Client: The target is a DUF1292 domain-containing protein from Bacillales.
Target sequence: MKKRIKVTIADFTHLTENLNNPEELALYEAANGNTYDAEIEHDGYAIVDVTDEDYIELAPGEYQLMIEEWTNAGQIGERTLQTMSDPADDKALLYRTVDKEGTEIQAPQSLPKQVVELVANTWFGKKAKKIEE
Starting antibody, heavy and light chains, each numbered sequentially from its first residue: VH: DVQLQESGPSLVKPSQTLSLTCSVTGDSVGFKSWSWIRKFPGNRLEYMGYVNLKGEISYNPSLKSRISITRDTSKNQYYLDLNSVTTEDTATYYCANERLDYWGQGTLVTVSA VL: DIVLTQSPATLSVTPGNSVSLSCRASQSVGNVLHWYQQKSHESPRLLIKYASTLESGIPSRFSGSGSGTDFTLSINSVETEDFGMYFCQQSSSEPKTFGGGTKLEIK

Folding the sequences together gives this model.
């Protein structure tokens, strides 16, 4: 089963040492920063089809898993803060508030991860439990 | 279009080292992981191990003390060495990519006195 | 090691008929189970990946199903070029292992 990942290569040294196929290096460079569906191997390496004909291999630490489900991130009263990975922006989370039945009170918004953490800790998280919406 | 081709001796004496080369065209040894597999008489297949794009190796535990997989990215080749062979190592040896969707044609290696 | 047991060992079929080949794993492999065809004097050829995903270039008469420990490769309307050996292979747990194979032969 494939998992949604974002390519996050910080060190290209092992790739740039291999000079016999610069077209292959270009595939890694072009994929970096983008999201893909990946096959995750037993050893933690991810395999990503970047074109119909080619794939790349990513070591642990060269990709991050995208969360594809709403995760509870905090609570204030009977309202629950939920977050999910933003498929459009890897530095952001989708953020919403649901009632006790799971019904959306606030439509999802895309906010930087650091802002979502601040909101969760200050307004809707465990520290912000007394703030009413 | 990826192609793999095994080369090396077809006959090896017991106690010697079996050494094979896989030559790769249409893809880069340095950017992918590459495997060795063997098929014994009687159609039993055994996955032997791989070398990955960082040069790290993983071996089947049944072979760990005898097997070595190495590569030369400038020649676009990778290699199998199997030490201290016996007649039970007689098999057809295949090289293949990580996904096991591209295989070499195979080379029969007979271990006989 | 995960043992993959294929049955039957040999399957005789008249071209045009449909067949199913079985692969049973000694412990769950999830869906990380692949199917290969190998004809005489040829290398293995990947047919089905992840239990049910048809490899590019493989005829649609091939299909795969199953998860966990029980897997099936199906060939709808067998053609003469389909005769040969069929292997299942798991990559869920190290080391990767292969089944003992099913020989598909002309009746």
Structures and binding outcomes alike are computed by a predictive model; no assay has measured any of them.

Client: Take the parent to mean the best design so far. Is heavy G30R + E98Q with light P95N something I'd regret ordering, binding-wise? Heavy G30, in CDR-H1, hydrogen-bonds the target's N18 through its backbone. Heavy E98, in CDR-H3, sits near the target's E41, negative beside negative. Light P95, in CDR-L3, has no steady contact.

Consultant: Probably; predicted binding gets far worse, and the parent stays. The model finds no dependable placement for this design, so there are no new contacts to compare. One inference is that arginine crowds a spot where glycine has no side chain, but the three changes aren't separated.

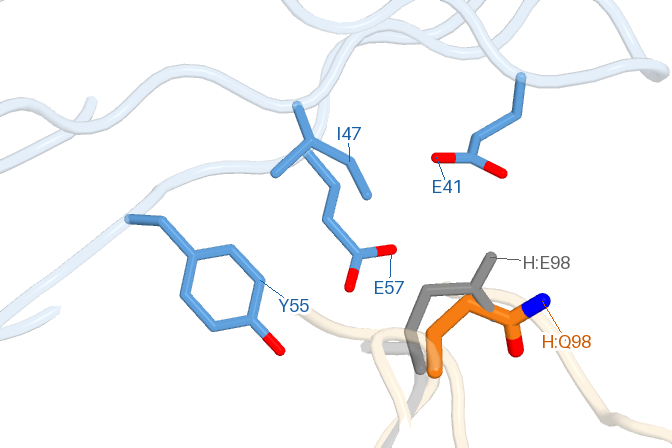
Close-up of heavy E98Q laid onto the parent's pose, near target residues E41, I47, Y55 and E57, with the old side chain gray, the new one orange and the target blue. In every panel, a dashed line is a polar contact in that particular model; the text counts only contacts that most of the models share.

Client: Statement: heavy Y50F + R99S would impair recognition of the target. True? Y50, in CDR-H2, hydrogen-bonds the target's D43. R99, in CDR-H3, forms salt bridges with the target's E39 and D49 and packs against its I47 and Y55.

Consultant: True; recognition is predicted to be badly impaired, and the parent is kept. The modelled pose is too uncertain to read contacts from. Serine has no positive charge to offer E39 and D49, which likely matters, though Y50F may contribute.

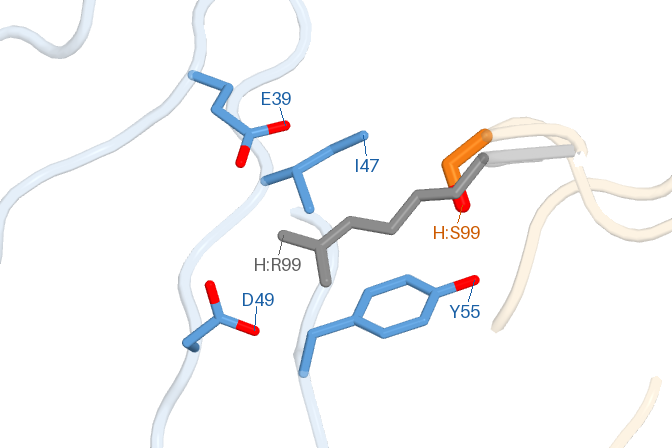
Close-up of heavy R99S laid onto the parent's pose, near target residues E39, I47, D49 and Y55.

Client: Say what heavy G30R + D101E does to the interaction with the target. G30 has its backbone hydrogen bond to the target's N18; D101, in CDR-H3, touches nothing steadily.

Consultant: It is predicted to loosen the interaction severely, so the parent is unchanged. Again the model can't settle on a binding pose. D101E keeps its negative charge, so suspicion leans towards the bulk added at position 30, without proof.

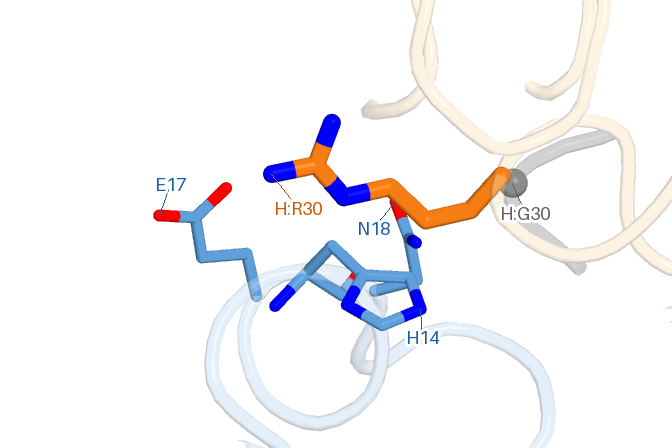
Close-up of heavy G30R laid onto the parent's pose, near target residues H14, E17 and N18.

Client: Does the heavy G30L + light S92L variant enhance binding of the binder to the target? G30 is as before, and light S92, in CDR-L3, makes only slight contact with the target's H42.

Consultant: No, it is predicted to reduce binding greatly; the parent stands. No trustworthy pose emerges. Leucine is uncharged, so if position 30 is at fault, size explains it better than charge. S92L could also share the blame.

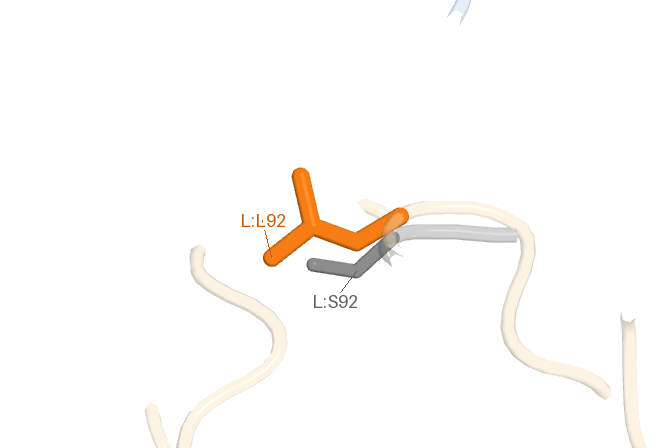
Close-up of light S92L laid onto the parent's pose, with no target residue close enough to be drawn.

Client: Is heavy E56D + N97Y something I'd regret ordering, binding-wise? E56, in CDR-H2, hydrogen-bonds the target's Y45. N97, in CDR-H3, just grazes the target's Y55.

Consultant: Probably; predicted binding gets far worse, and the parent remains. The new contacts can't be read with any confidence. Aspartate keeps the charge but is shorter, so it may not reach Y45; the large tyrosine at 97 is an equally open suspect.

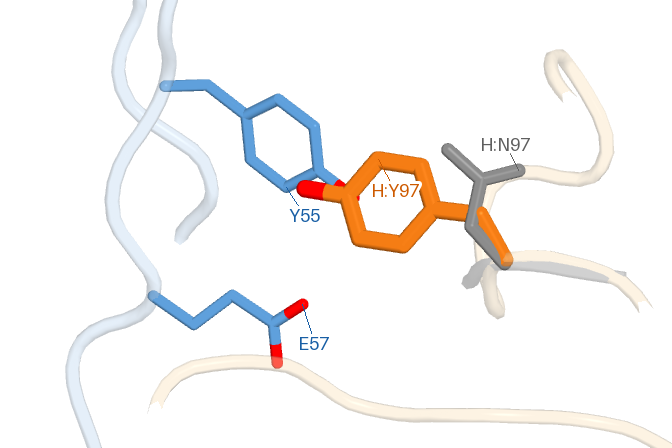
Close-up of heavy N97Y laid onto the parent's pose, near target residues Y55 and E57.

Client: Statement: heavy R99Y + light Y50S would impair recognition of the target. True? Heavy R99 has its salt bridges to the target's E39 and D49 and its packing on I47 and Y55. Light Y50, in CDR-L2, packs against the target's E39.

Consultant: True; recognition is predicted to be heavily impaired, and the parent holds its place. The model gives no reliable pose. Tyrosine can pack but brings no positive charge for E39 and D49, a plausible cause that Y50S keeps from being certain.

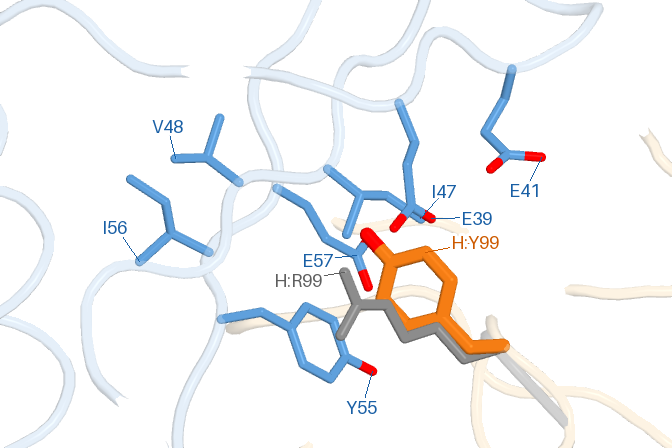
Close-up of heavy R99Y laid onto the parent's pose, near target residues E39, E41, I47, V48, Y55, I56 and E57.

Client: Say what light Y50R + E94P does to the interaction with the target. Y50 packs against the target's E39, and E94, in CDR-L3, packs against its H42.

Consultant: It is predicted to tighten the interaction, and this design becomes the parent. In the model, R50 forms a salt bridge with the target's E39 and also packs on M1, while P94 still packs on H42. Heavy K32 loses its packing on the target's E57. Opposite charges at R50 and E39 probably help, though E94P arrives alongside.

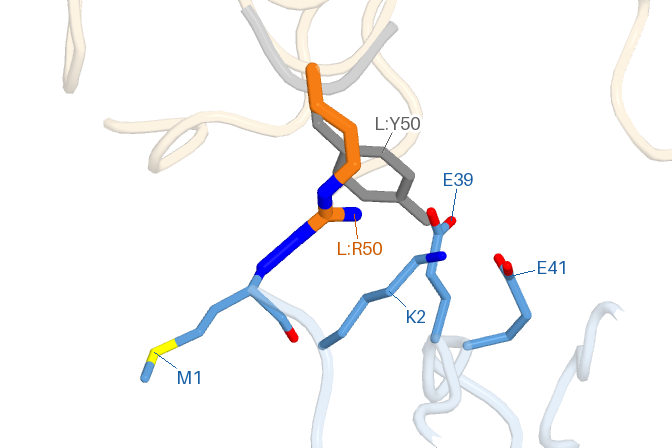
Close-up of light Y50R near target residues M1, K2, E39 and E41.

Client: Does the heavy K32F + light R50E variant enhance binding of the binder to the target? In this parent, heavy K32, in CDR-H1, forms salt bridges with the target's E24 and D54, hydrogen-bonds the backbone of Y55 and packs on that residue. Light R50 has its salt bridge to E39 and its packing on M1.

Consultant: No, it is predicted to reduce binding drastically; the parent stays. No pose is firm enough to show replacement contacts. Both changes remove a positive charge that faces acidic target residues, which likely hurts, but their shares can't be divided.

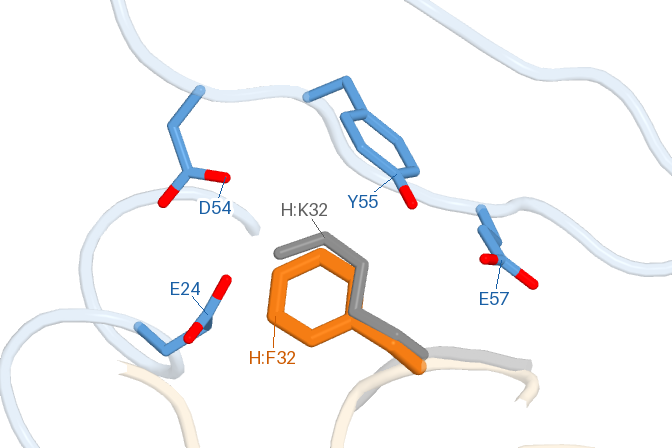
Close-up of heavy K32F laid onto the parent's pose, near target residues E24, D54, Y55 and E57.

Client: Is heavy S28I + light R50K something I'd regret ordering, binding-wise? Heavy S28, in CDR-H1, hydrogen-bonds and packs against the target's N21. Light R50 again holds E39 and M1.

Consultant: Probably; predicted binding gets far worse, and the parent is retained. The binding pose is left unresolved. Lysine keeps the positive charge, whereas isoleucine's side chain can't hydrogen-bond N21, so S28I is the readier suspect, not a proven one.

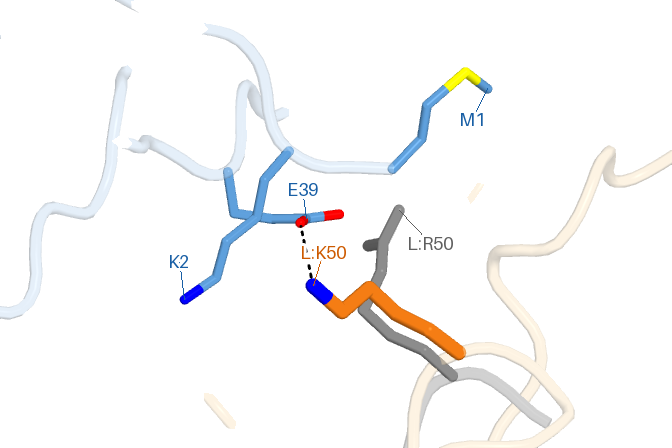
Close-up of light R50K near target residues M1, K2 and E39.

Client: Statement: heavy L53H + K54R would impair recognition of the target. True? Both sit in CDR-H2. L53 packs among the target's H14, Y28, Y45 and E57; K54 packs on H14.

Consultant: True; recognition is predicted to be strongly impaired, and the parent is not replaced. Its contacts can't be trusted, as the pose is unsure. K54R preserves charge, while L53H swaps a greasy side chain for a more polar one in a packed spot, so L53H looks the likelier problem.

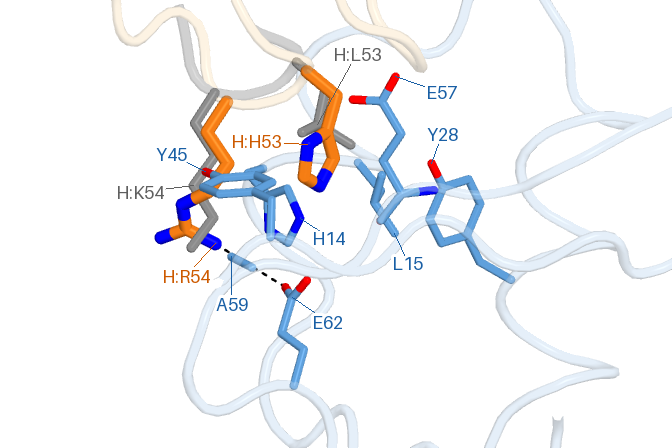
Close-up of heavy L53H + K54R near target residues H14, L15, Y28, Y45, E57, A59 and E62.

Client: Say what heavy Y50K + K54R does to the interaction with the target. Y50 hydrogen-bonds the target's D43, and K54 packs on its H14.

Consultant: It is predicted to tighten the interaction, and this design becomes the parent. R54 keeps H14 and adds a hydrogen bond to the target's Y45 and a salt bridge with E62. K50 makes no steady contact here, and the unchanged heavy E98 now packs on I47. The gains at R54 are the likelier reason, though Y50K isn't tested alone.

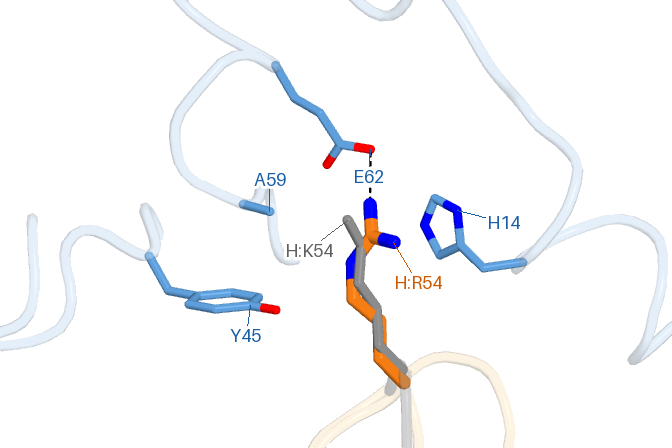
Close-up of heavy K54R near target residues H14, Y45, A59 and E62.

Client: Does the heavy R99D + light S92F variant enhance binding of the binder to the target? In this parent, heavy R99 has a salt bridge with the target's D49 and packs on Y55; light S92 still only grazes H42.

Consultant: No, it is predicted to reduce binding very sharply; the parent stays. No dependable pose comes out. Aspartate would set a negative charge near D49, where repulsion is expected, though S92F may add to the damage.

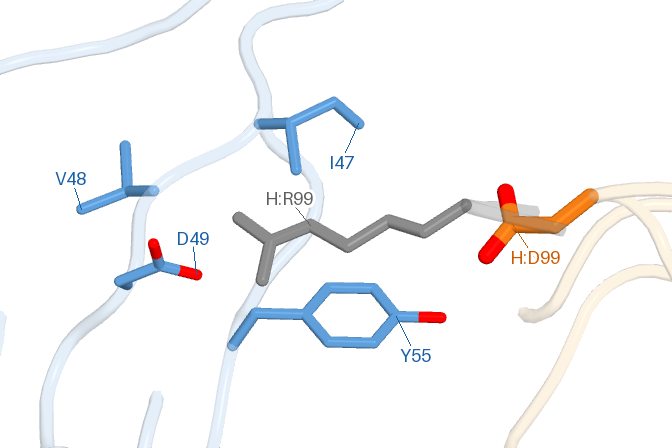
Close-up of heavy R99D near target residues I47, V48, D49 and Y55.

Client: Is heavy G30R + R54K + E98N something I'd regret ordering, binding-wise? G30 has its backbone hydrogen bond to the target's N18. R54 contacts H14, Y45 and E62. E98 lies near E41 and packs on I47.

Consultant: Probably; predicted binding gets far worse, and the parent is kept. The model can't place the complex reliably. G30R recurs from earlier failed designs, so crowding there is a fair suspicion, but the other two changes aren't cleared.

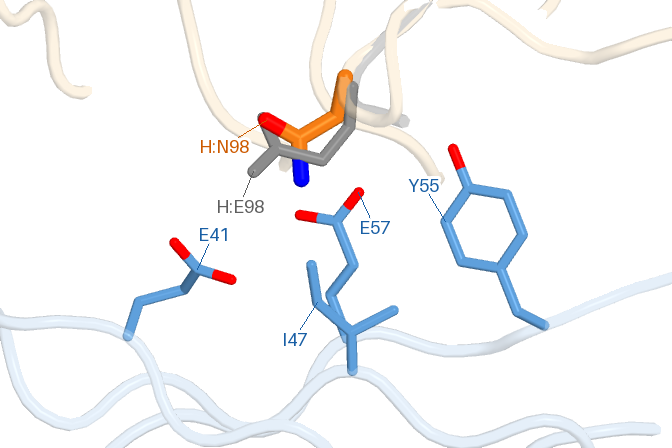
Close-up of heavy E98N laid onto the parent's pose, near target residues E41, I47, Y55 and E57.

Client: Statement: heavy D27E + N52W with light S92M would impair recognition of the target. True? Heavy D27, in CDR-H1, lies near the target's E24 and D54, all negative. Heavy N52, in CDR-H2, brushes Y45, and light S92 brushes H42.

Consultant: True; recognition is predicted to be severely impaired, and the parent remains. Yet W52 gains packing on the target's E41, Y45 and E57, and heavy S58 gains a hydrogen bond to D43. E27 keeps the same unfavorable neighbors, M92 only skims M1, and heavy K32 loses its salt bridge with D54. These contacts don't explain so large a drop.

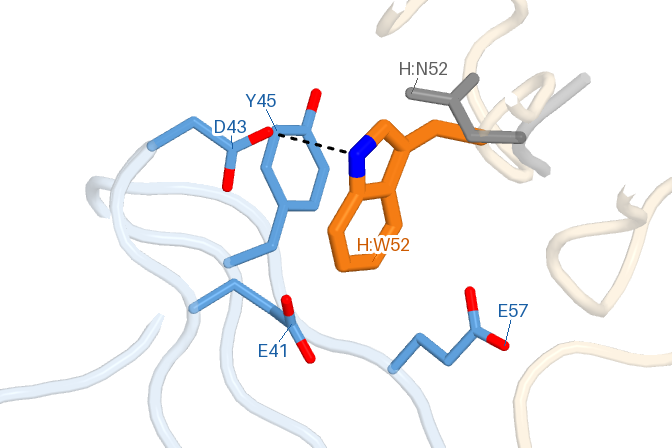
Close-up of heavy N52W near target residues E41, D43, Y45 and E57.

Client: Say what heavy F31L + E98V + R99K does to the interaction with the target. F31, in CDR-H1, packs on the target's L15, N18, E24, L25 and Y28 and hydrogen-bonds Y28 through its backbone. E98 is near E41 and packs on I47; R99 has its salt bridge with D49 and packs on Y55.

Consultant: It is predicted to tighten the interaction, and this design becomes the parent. L31 packs on L15, N18, L19 and E24, giving up Y28. V98 packs on E41 and I47, and K99 keeps D49 and Y55 while adding I47. Heavy S28 gains hydrogen bonds to E24 and N20, but K32 loses its salt bridges with E24 and D54. Replacing a negative charge near E41 with a greasy side chain beside I47 probably helps; the three changes remain unseparated.

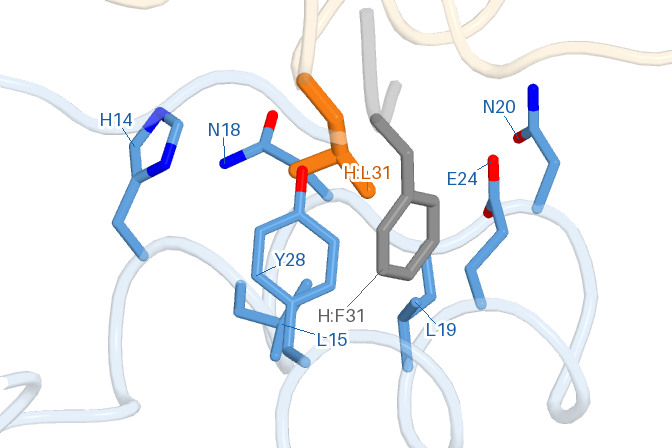
Close-up of heavy F31L near target residues H14, L15, N18, L19, N20, E24 and Y28.

Client: Which design is best overall, and what does this target want from a binder?

Consultant: The last one, predicted to bind far better than the start. It carries heavy F31L + Y50K + K54R + E98V + R99K and light Y50R + E94P.
Best design, heavy and light chains: VH: DVQLQESGPSLVKPSQTLSLTCSVTGDSVGLKSWSWIRKFPGNRLEYMGKVNLRGEISYNPSLKSRISITRDTSKNQYYLDLNSVTTEDTATYYCANVKLDYWGQGTLVTVSA VL: DIVLTQSPATLSVTPGNSVSLSCRASQSVGNVLHWYQQKSHESPRLLIKRASTLESGIPSRFSGSGSGTDFTLSINSVETEDFGMYFCQQSSSPPKTFGGGTKLEIK

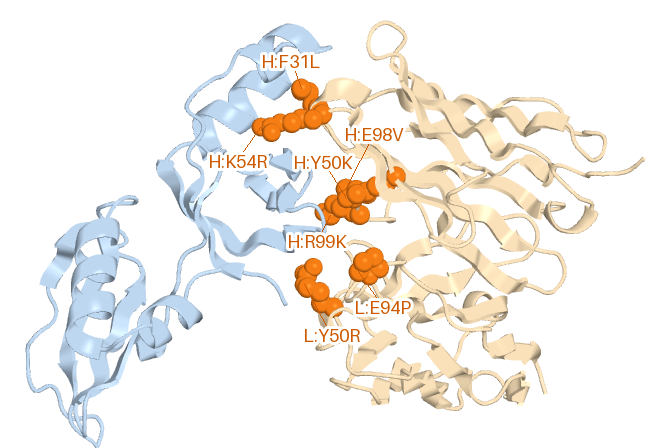
The whole final complex, target pale blue and binder pale orange, with the side chains that differ from the start as orange spheres.

Client: And the lessons, position by position?

Consultant: The predictions favor positive charge facing the target's acidic strand residues. Heavy 99 is the clearest case: arginine and lysine appear in the favored designs, while serine, tyrosine and aspartate all appear in failed ones, each with a partner change. In the final model, K99 pairs with D49, heavy K50 with E41 and D43, and light R50 with E39. At light 50, serine, glutamate and even lysine sit in failed designs, so arginine is the safer choice, though lysine is never tested alone.

In CDR-H1 and CDR-H2, the predictions favor a compact, greasy leucine at heavy 31 and 53, packing around L15 and around H14 and Y45. They also favor keeping heavy S28, K32 and E56, whose side chains hydrogen-bond the target. Arginine at heavy 54 suits the area around Y45, although it also appears in one failed design. Valine at heavy 98 fits beside I47; glutamine and asparagine there fail only alongside G30R, so they remain unjudged.

What to avoid is less certain, because changes always come together. Every design that fills heavy G30 fails, as does every one that enlarges light S92. Leave both small, and don't place new negative charge against E39 or D49. Treat N52W as a caution: added contacts alone don't guarantee better predicted binding.